Nanobody designs against a DUF4376 domain-containing protein

The target is a DUF4376 domain-containing protein from Enterobacteriaceae.

Target sequence: IGLLLELDHRYEDERHGYIEFEGSHFQADESSRTILGQYIQADTAPEYWLDTLNTKHSPFTVDQCKALLGAIVARDQVLHSAMADNKRQIRELAEKRDYTGLKTLSESLGM

Starting nanobody, numbered sequentially along the chain: QVQLQESGGGLVQAGGSLRLSCAASGNTSSIRSMGWYRQAPGKEREFVAAIYRYGTTDYADSVKGRFTISRDNAKNTVYLQMNSLKPEDTAVYYCASINEGYWGQGTQVTVSS

The predicted pose of the binder on its target:
């Protein structure tokens, strides 16, 4: 029961963590995702894009906005798939009352 | 509105250990995630470690297995335990609020051969 909530928390932490892109680290928070999407949808390049050190990356093209958001979304997909697989295993072990298996899985996940 | 203060830096021989502290003050309830960055002379500032809202941690490859980030929420303090220090770890270490953009003033770590 608590293991499922811990997996949700890990997913949220990891998907919003900094992402490396073109040798720098960028924010992947909800605001950055939204703003990147707006520039892409408008087909308009921002004047610059800030990394996590507040360094201005200029020029920063629409193609770079697409690539950065694409990397963020690709990471989301990997993280979500791993979380879903772990939740499935936890539910199966719990249904069988396999408490040794639950302990082993929890330890292998660093939980 | 948030102030970050590093401490714990100093001079240490290679193979030694140090623990850095980052105390947060001000409107700390808005801080979700904390991190450590470092900057060596003549180099760009680089990511070292982060601890996120729910306690998930992340590390640069160069420090994995040697450094540990942790948090004491009661004291609004984040720690960086640095073990097996190398001369390459010599830098000014900065504490940062990852999503909010707050930075500390830095603390010097010098690792001698």
């Amino acid at each position: 029961i608590g293991l499922l909530l811990e997996l949700d928390h890990r997913y949220e932490d990891e998907r919003h963590g900094y992402i490396e892109f073109e040798g720098s680290h960028f924010q992947a928070d909800e605001s950055s995702r939204t703003i990147l999407g707006q520039y892409i949808q408008a087909d308009t390049a921002p004047e610059y894009w800030l990394d996590t050190l507040n360094t201005k990356h200029s020029p920063f093209t629409v193609d770079q906005c697409k690539a950065l958001l694409g990397a963020i979304v690709a990471r989301d997909q990997v993280l979500h798939s791993a979380m879903a697989d772990n939740k499935r295993q936890i539910r199966e072990l719990a249904e069988k009352r396999d408490y040794t298996g639950l302990k082993t899985l929890s330890e292998s996940l660093g939980m | 509105q948030v102030q970050l203060q590093e401490s714990g830096g100093g001079l240490v021989q290679a193979g030694g250990s140090l623990r850095l502290s980052c105390a947060a003050s001000g409107n700390t309830s808005s801080i979700r995630s904390m991190g450590w960055y470092r900057q060596a002379p003549g180099k760009e500032r680089e990511f070292v470690a982060a601890i996120y809202r729910y306690g998930t941690t992340d590390y640069a490859d160069s420090v994995k297995g040697r450094f540990t980030i942790s948090r004491d929420n009661a004291k609004n303090t984040v720690y960086l335990q640095m073990n097996s220090l190398k001369p390459e770890d010599t830098a000014v270490y900065y504490c940062a609020s990852i999503n909010e953009g707050y930075w500390g003033q830095g603390t010097q770590v010098t690792v001698s051969s």

All structures are computed, and the effect of each substitution is inferred from those predictions rather than measured.

The R53K/Y54S design looks like a large step backward in predicted binding. In the starting binder, both CDR2 residues make backbone hydrogen bonds to target D13, and Y54 also rests against target H9, E12 and D13. The variant has no reliable pose. Lysine keeps the charge, but serine gives up a whole ring, which may be the costlier change.

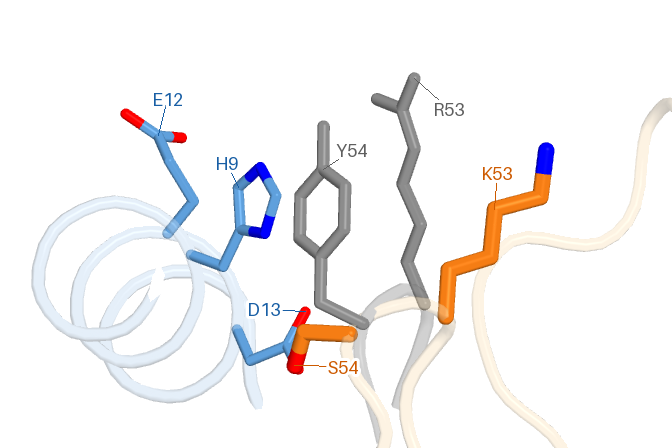
R53K/Y54S on the earlier pose near target H9, E12 and D13, with old side chains gray, new ones orange and target residues blue. Only one of the repeated predictions is pictured each time, with dashes for its possible hydrogen bonds; only those that persist from model to model count as bonds in the text.

For Y54F/N99S, the predicted call is much worse. Phenylalanine removes only the hydroxyl of binder Y54, and N99 in CDR3 merely grazes target Y18, Q27 and D29. Those contacts do not explain why the modelled placement becomes uncertain.

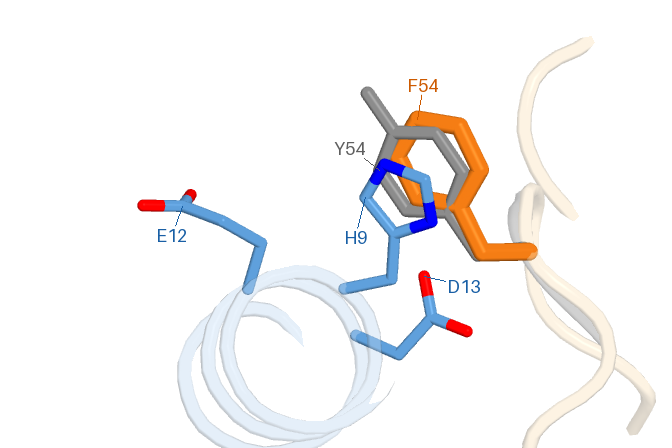
Y54F on the earlier pose, beside target H9, E12 and D13.

Y54F/T56L/N99S is predicted to lower affinity sharply, again without a dependable pose. The added substitution puts leucine in place of binder T56, which hydrogen-bonds to target D13 and lies against E14. The previous pair fares badly without it, so leucine cannot be singled out.

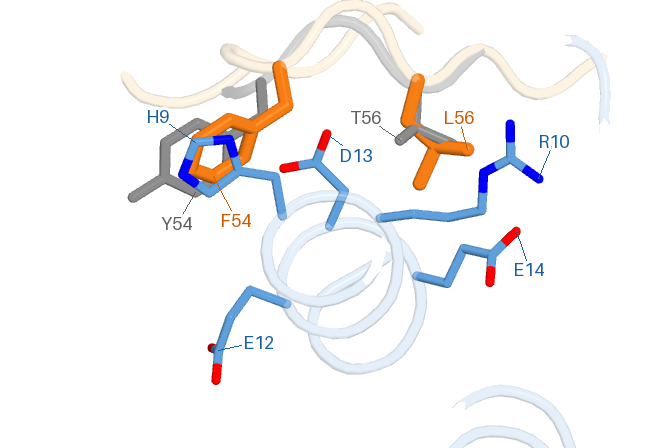
Y54F/T56L on the earlier pose, near target D13 and E14.

Under S33L/T56L/N99S, predicted binding is far better, and this design becomes the incumbent. In CDR1, S33 has no consistent contact, whereas L33 reaches the ring of target Y18, a good partner for a hydrophobic side chain. L56 gives up threonine's bonds to target D13 but still touches E14, and S99 only brushes the target.

The surrounding contacts also shift. Binder residues 53 to 55 lose their backbone bonds to target D13, R32 and R53 form salt bridges with it, and Y54 now lies along target R10, D13 and E14. Both the added packing and the charge pairing plausibly help.

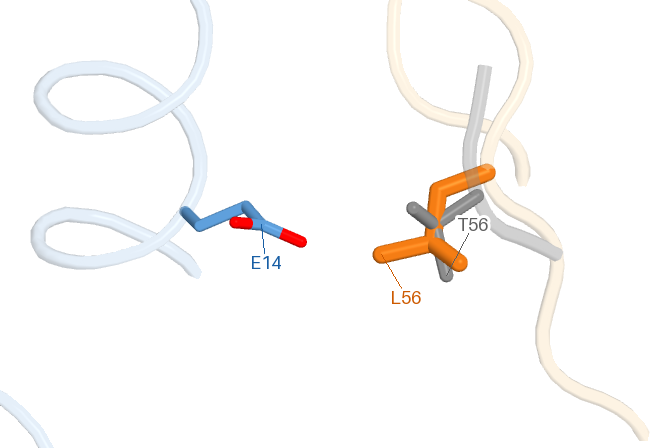
T56L beside target E14, with the old binder laid onto the new pose.

The binder carrying R53S/Y54F/S99T is predicted to fall far short of the incumbent and cannot be placed with confidence. It loses the R53 side chain that pairs with target D13 and the Y54 hydroxyl that bonds to target E14, while position 99 has little contact to lose. Removing a positive charge from this acidic patch is a plausible cause.

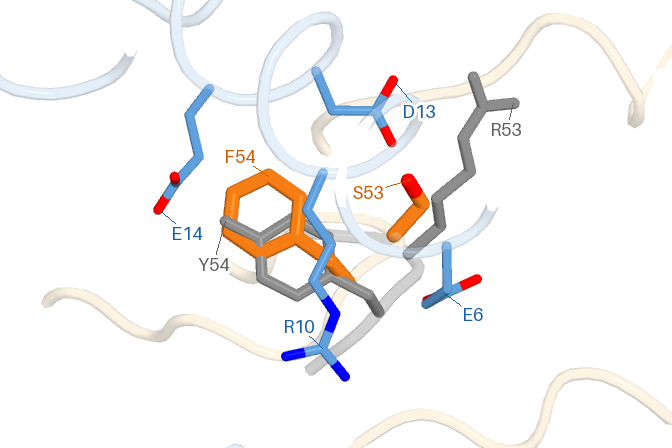
R53S/Y54F on the earlier pose, near target R10, D13 and E14.

L33Y/Y54F looks like a major setback in the prediction, with no clear binding mode. Binder L33 sits against target Y18, where a larger, more rigid tyrosine may not fit. The hydrogen bond from Y54 to target E14 is removed too, so the two effects cannot be separated.

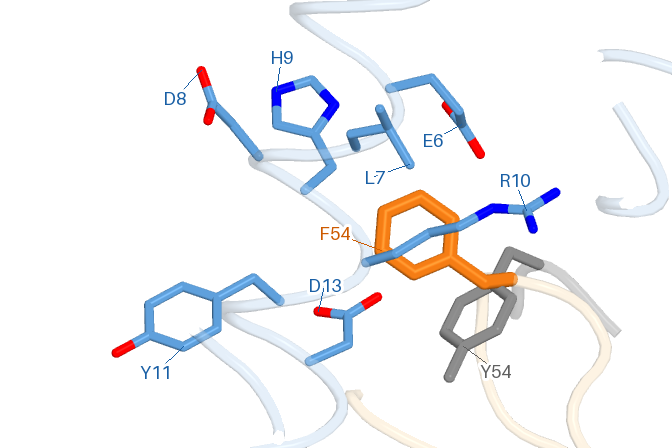
Y54F on the earlier pose, near target H9, R10 and D13.

The computed verdict on R32Q/Y52H is much worse, and the pose is uncertain. Binder R32 lies against target D13 and H16, and glutamine cannot reproduce its salt bridge to D13. Histidine offers a smaller, more polar ring where binder Y52 covers target D13, E14 and G17. Either change could matter.

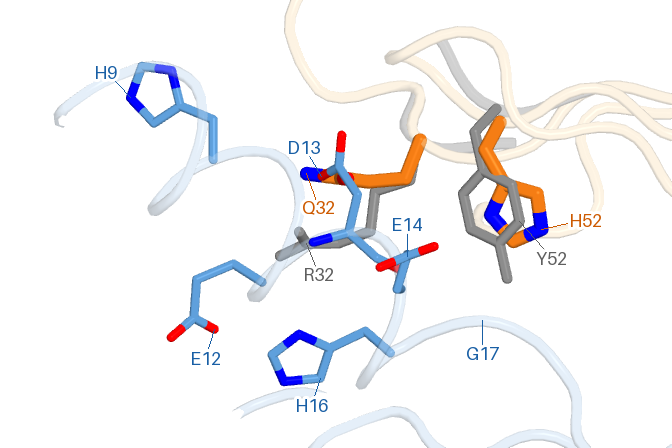
R32Q/Y52H on the earlier pose, near target D13, H16 and G17.

Y52F/Y54F is predicted to enhance affinity and takes over as the incumbent. Both binder rings keep their target neighbours: D13, E14 and G17 for F52, and R10, D13 and E14 for F54. The hydrogen bond from position 54 to E14 disappears, suggesting that the rings matter more than their hydroxyls, though the contacts do not explain the gain. Y54F, present in several poor designs, is evidently tolerated in this setting.

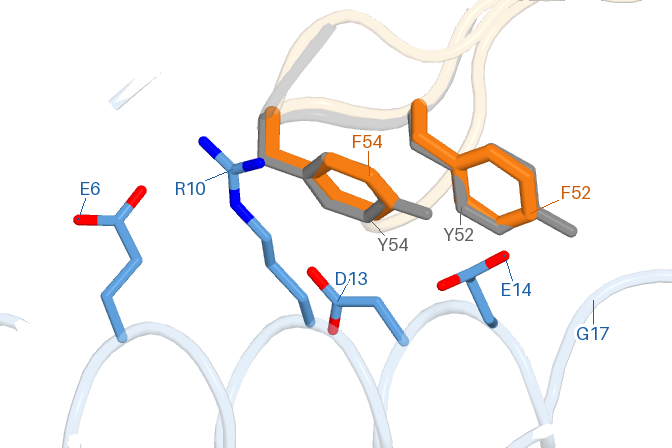
Y52F/Y54F beside target R10, D13, E14 and G17.

With R32N/F54T/L56Y, modelled binding is far worse and no convincing complex emerges. The binder loses the R32 salt bridge to target D13 and the F54 ring along the target helix, and gains bulk where L56 meets target E14. Any of these could contribute.

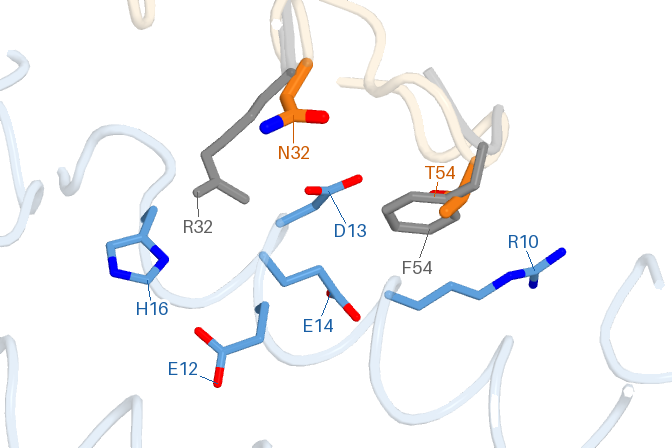
R32N/F54T on the earlier pose, near target R10, D13, E14 and H16.

The binder with A50I/L56W is expected to underperform the incumbent by a wide margin, and its placement is unresolved. Both substitutions enlarge CDR2 side chains that already touch the target, A50 at Y18 and L56 at E14. Crowding is a reasonable guess.

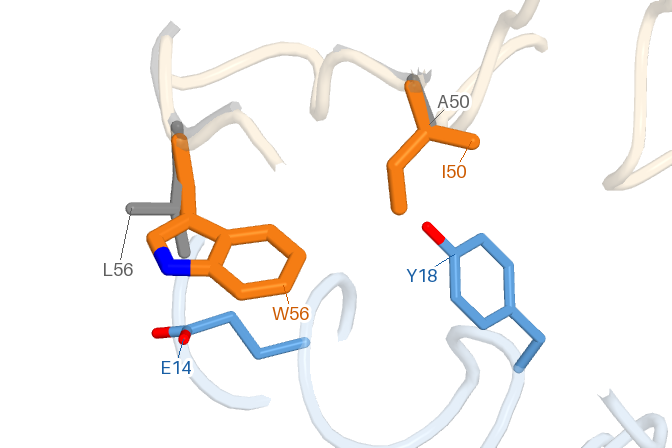
A50I/L56W on the earlier pose, beside target E14 and Y18.

F52Y/S99N looks like an improvement in predicted binding and becomes the incumbent, restoring two starting residues. Binder Y52 touches the same target residues as F52. Where S99 makes only glancing contact, the longer N99 hydrogen-bonds to target Q27 and the backbone of H16, which may explain the gain. Binder R32 also adds a bond to the backbone of target E12, and L33 reaches target G17. Asparagine makes neither of its bonds in the starting design, so its value seems to depend on the pose.

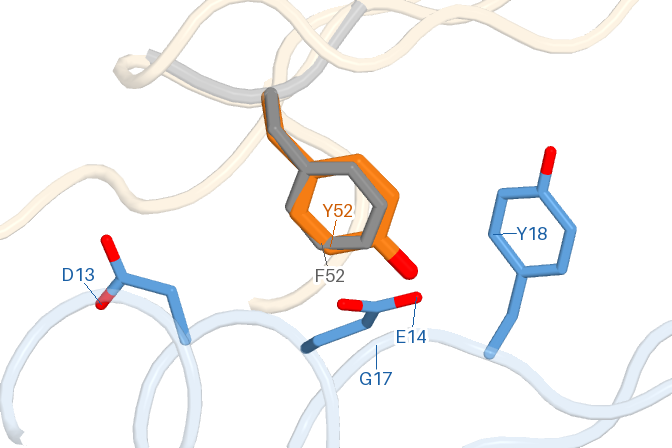
F52Y beside target D13, E14, G17 and Y18.

For L56I/N99T/E100S, the prediction is much worse. Binder I56 touches target R10 as well as E14, and position 100 has no lasting contact before or after. T99, like serine, only skims the target, and both asparagine hydrogen bonds vanish. So do the newly gained R32 and L33 contacts and the packing of R53 against target D13. This supports a role for the N99 amide without isolating it.

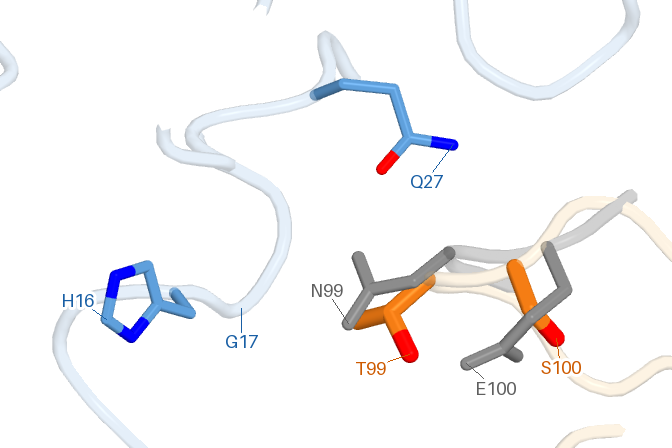
N99T/E100S, with target H16, G17 and Q27.

R32K/Y52R is predicted to reduce affinity greatly and yields no trustworthy pose. Lysine retains the charge of binder R32, but may not bridge target D13 and the E12 backbone as arginine's branched tip can. Arginine at binder position 52 removes the ring over target G17. Extra positive charge is apparently not enough, even beside acidic residues.

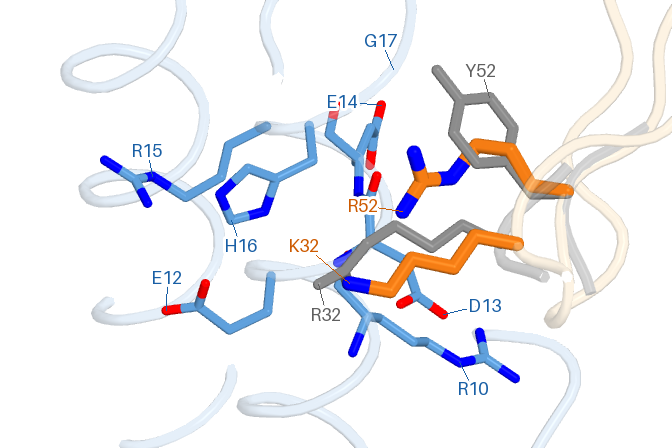
R32K/Y52R on the earlier pose, near target E12, D13, E14 and G17.

Under Y52D/L56Q, computed binding is far poorer, with no settled pose. Aspartate replaces the binder's ring with a negative charge near target D13 and E14, where repulsion is likely. Glutamine also makes the binder's leucine contact with target E14 polar.

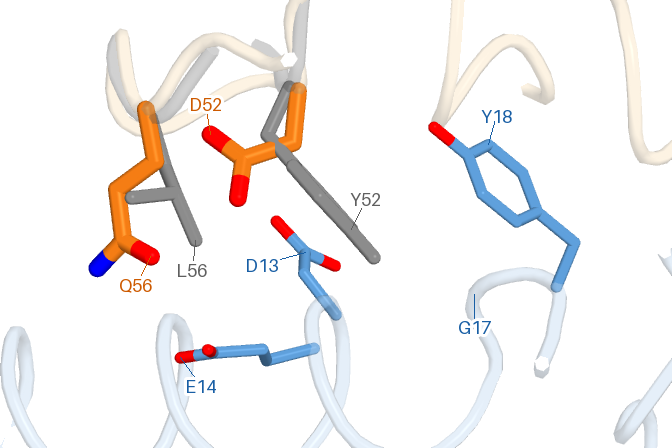
Y52D/L56Q on the earlier pose, near target D13, E14 and G17.

The binder carrying R32H/I98Q trails the incumbent badly in the prediction and is not reliably docked. Histidine is shorter than arginine and mostly neutral, a poor salt-bridge partner for target D13. Binder I98 nestles against target Y18 and T52. Glutamine could keep its backbone bond to target Q27, but probably suits that packing less well.

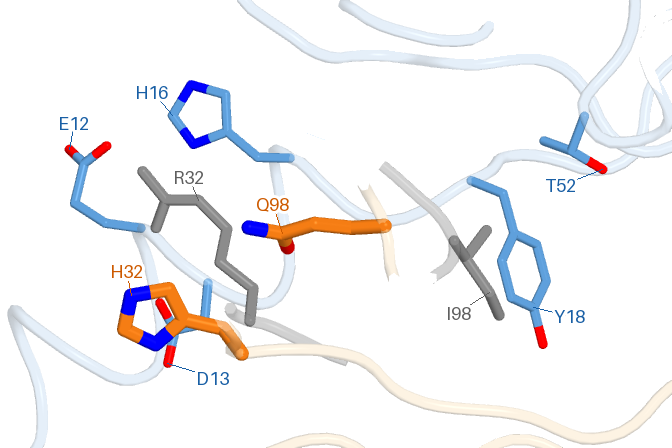
R32H/I98Q on the earlier pose, near target D13, H16, Y18 and T52.

The predicted call on Y52R/F54M/D58Y is much worse, and the complex is poorly defined. The binder loses both CDR2 rings along the target helix, as well as the D58 carboxylate that hydrogen-bonds to target Y18. The individual costs are unknown.

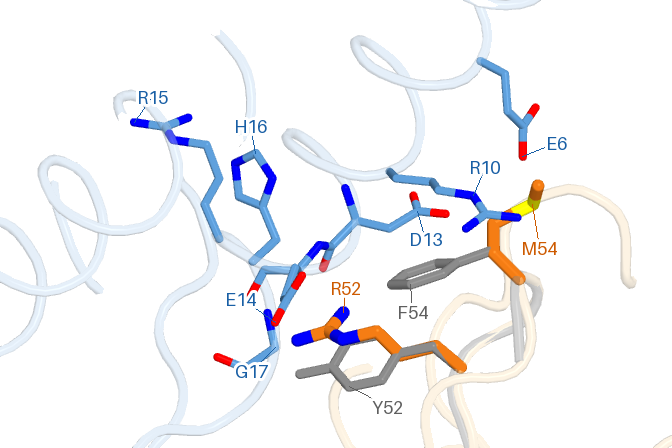
Y52R/F54M on the earlier pose, near target R10, D13, E14 and G17.

The best design overall is the one produced by F52Y/S99N. It differs from the start by S33L/Y54F/T56L, has a confidently modelled interface and is predicted to bind far better.

Final sequence: QVQLQESGGGLVQAGGSLRLSCAASGNTSSIRLMGWYRQAPGKEREFVAAIYRFGLTDYADSVKGRFTISRDNAKNTVYLQMNSLKPEDTAVYYCASINEGYWGQGTQVTVSS

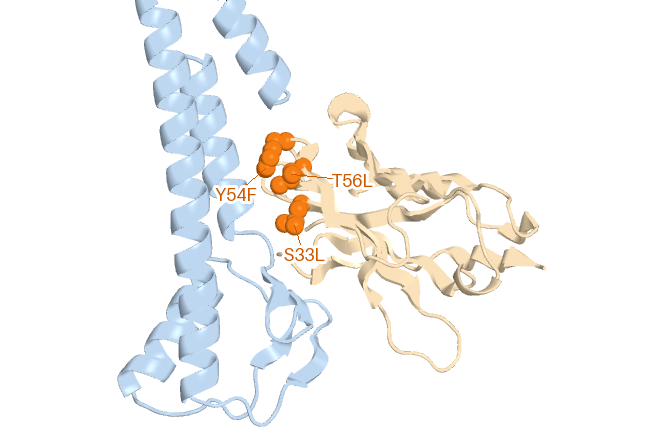
The final complex, with the target pale blue, the binder pale orange and side chains that differ from the start as orange spheres.

The predictions favor a binder that meets target D13 with arginines at positions 32 and 53, and covers the target surface from R10 to G17 with tyrosine or phenylalanine at 52 and 54 and leucine at 56. Around target Y18, they favor compact hydrophobic side chains at binder positions 33, 50 and 98, with D58 accepting a hydrogen bond. Asparagine at 99 adds bonds to target H16 and Q27. Binder framework residues complete the interface, with Y37, R45 and W103 against target L53, and F47 against target Y18 and H25.

The predictions argue against replacing either arginine, even with lysine, putting charged or small polar residues in place of the rings, or adding bulk at 33, 50 or 56. Because every design changes several residues together, these preferences are better supported as a pattern than position by position.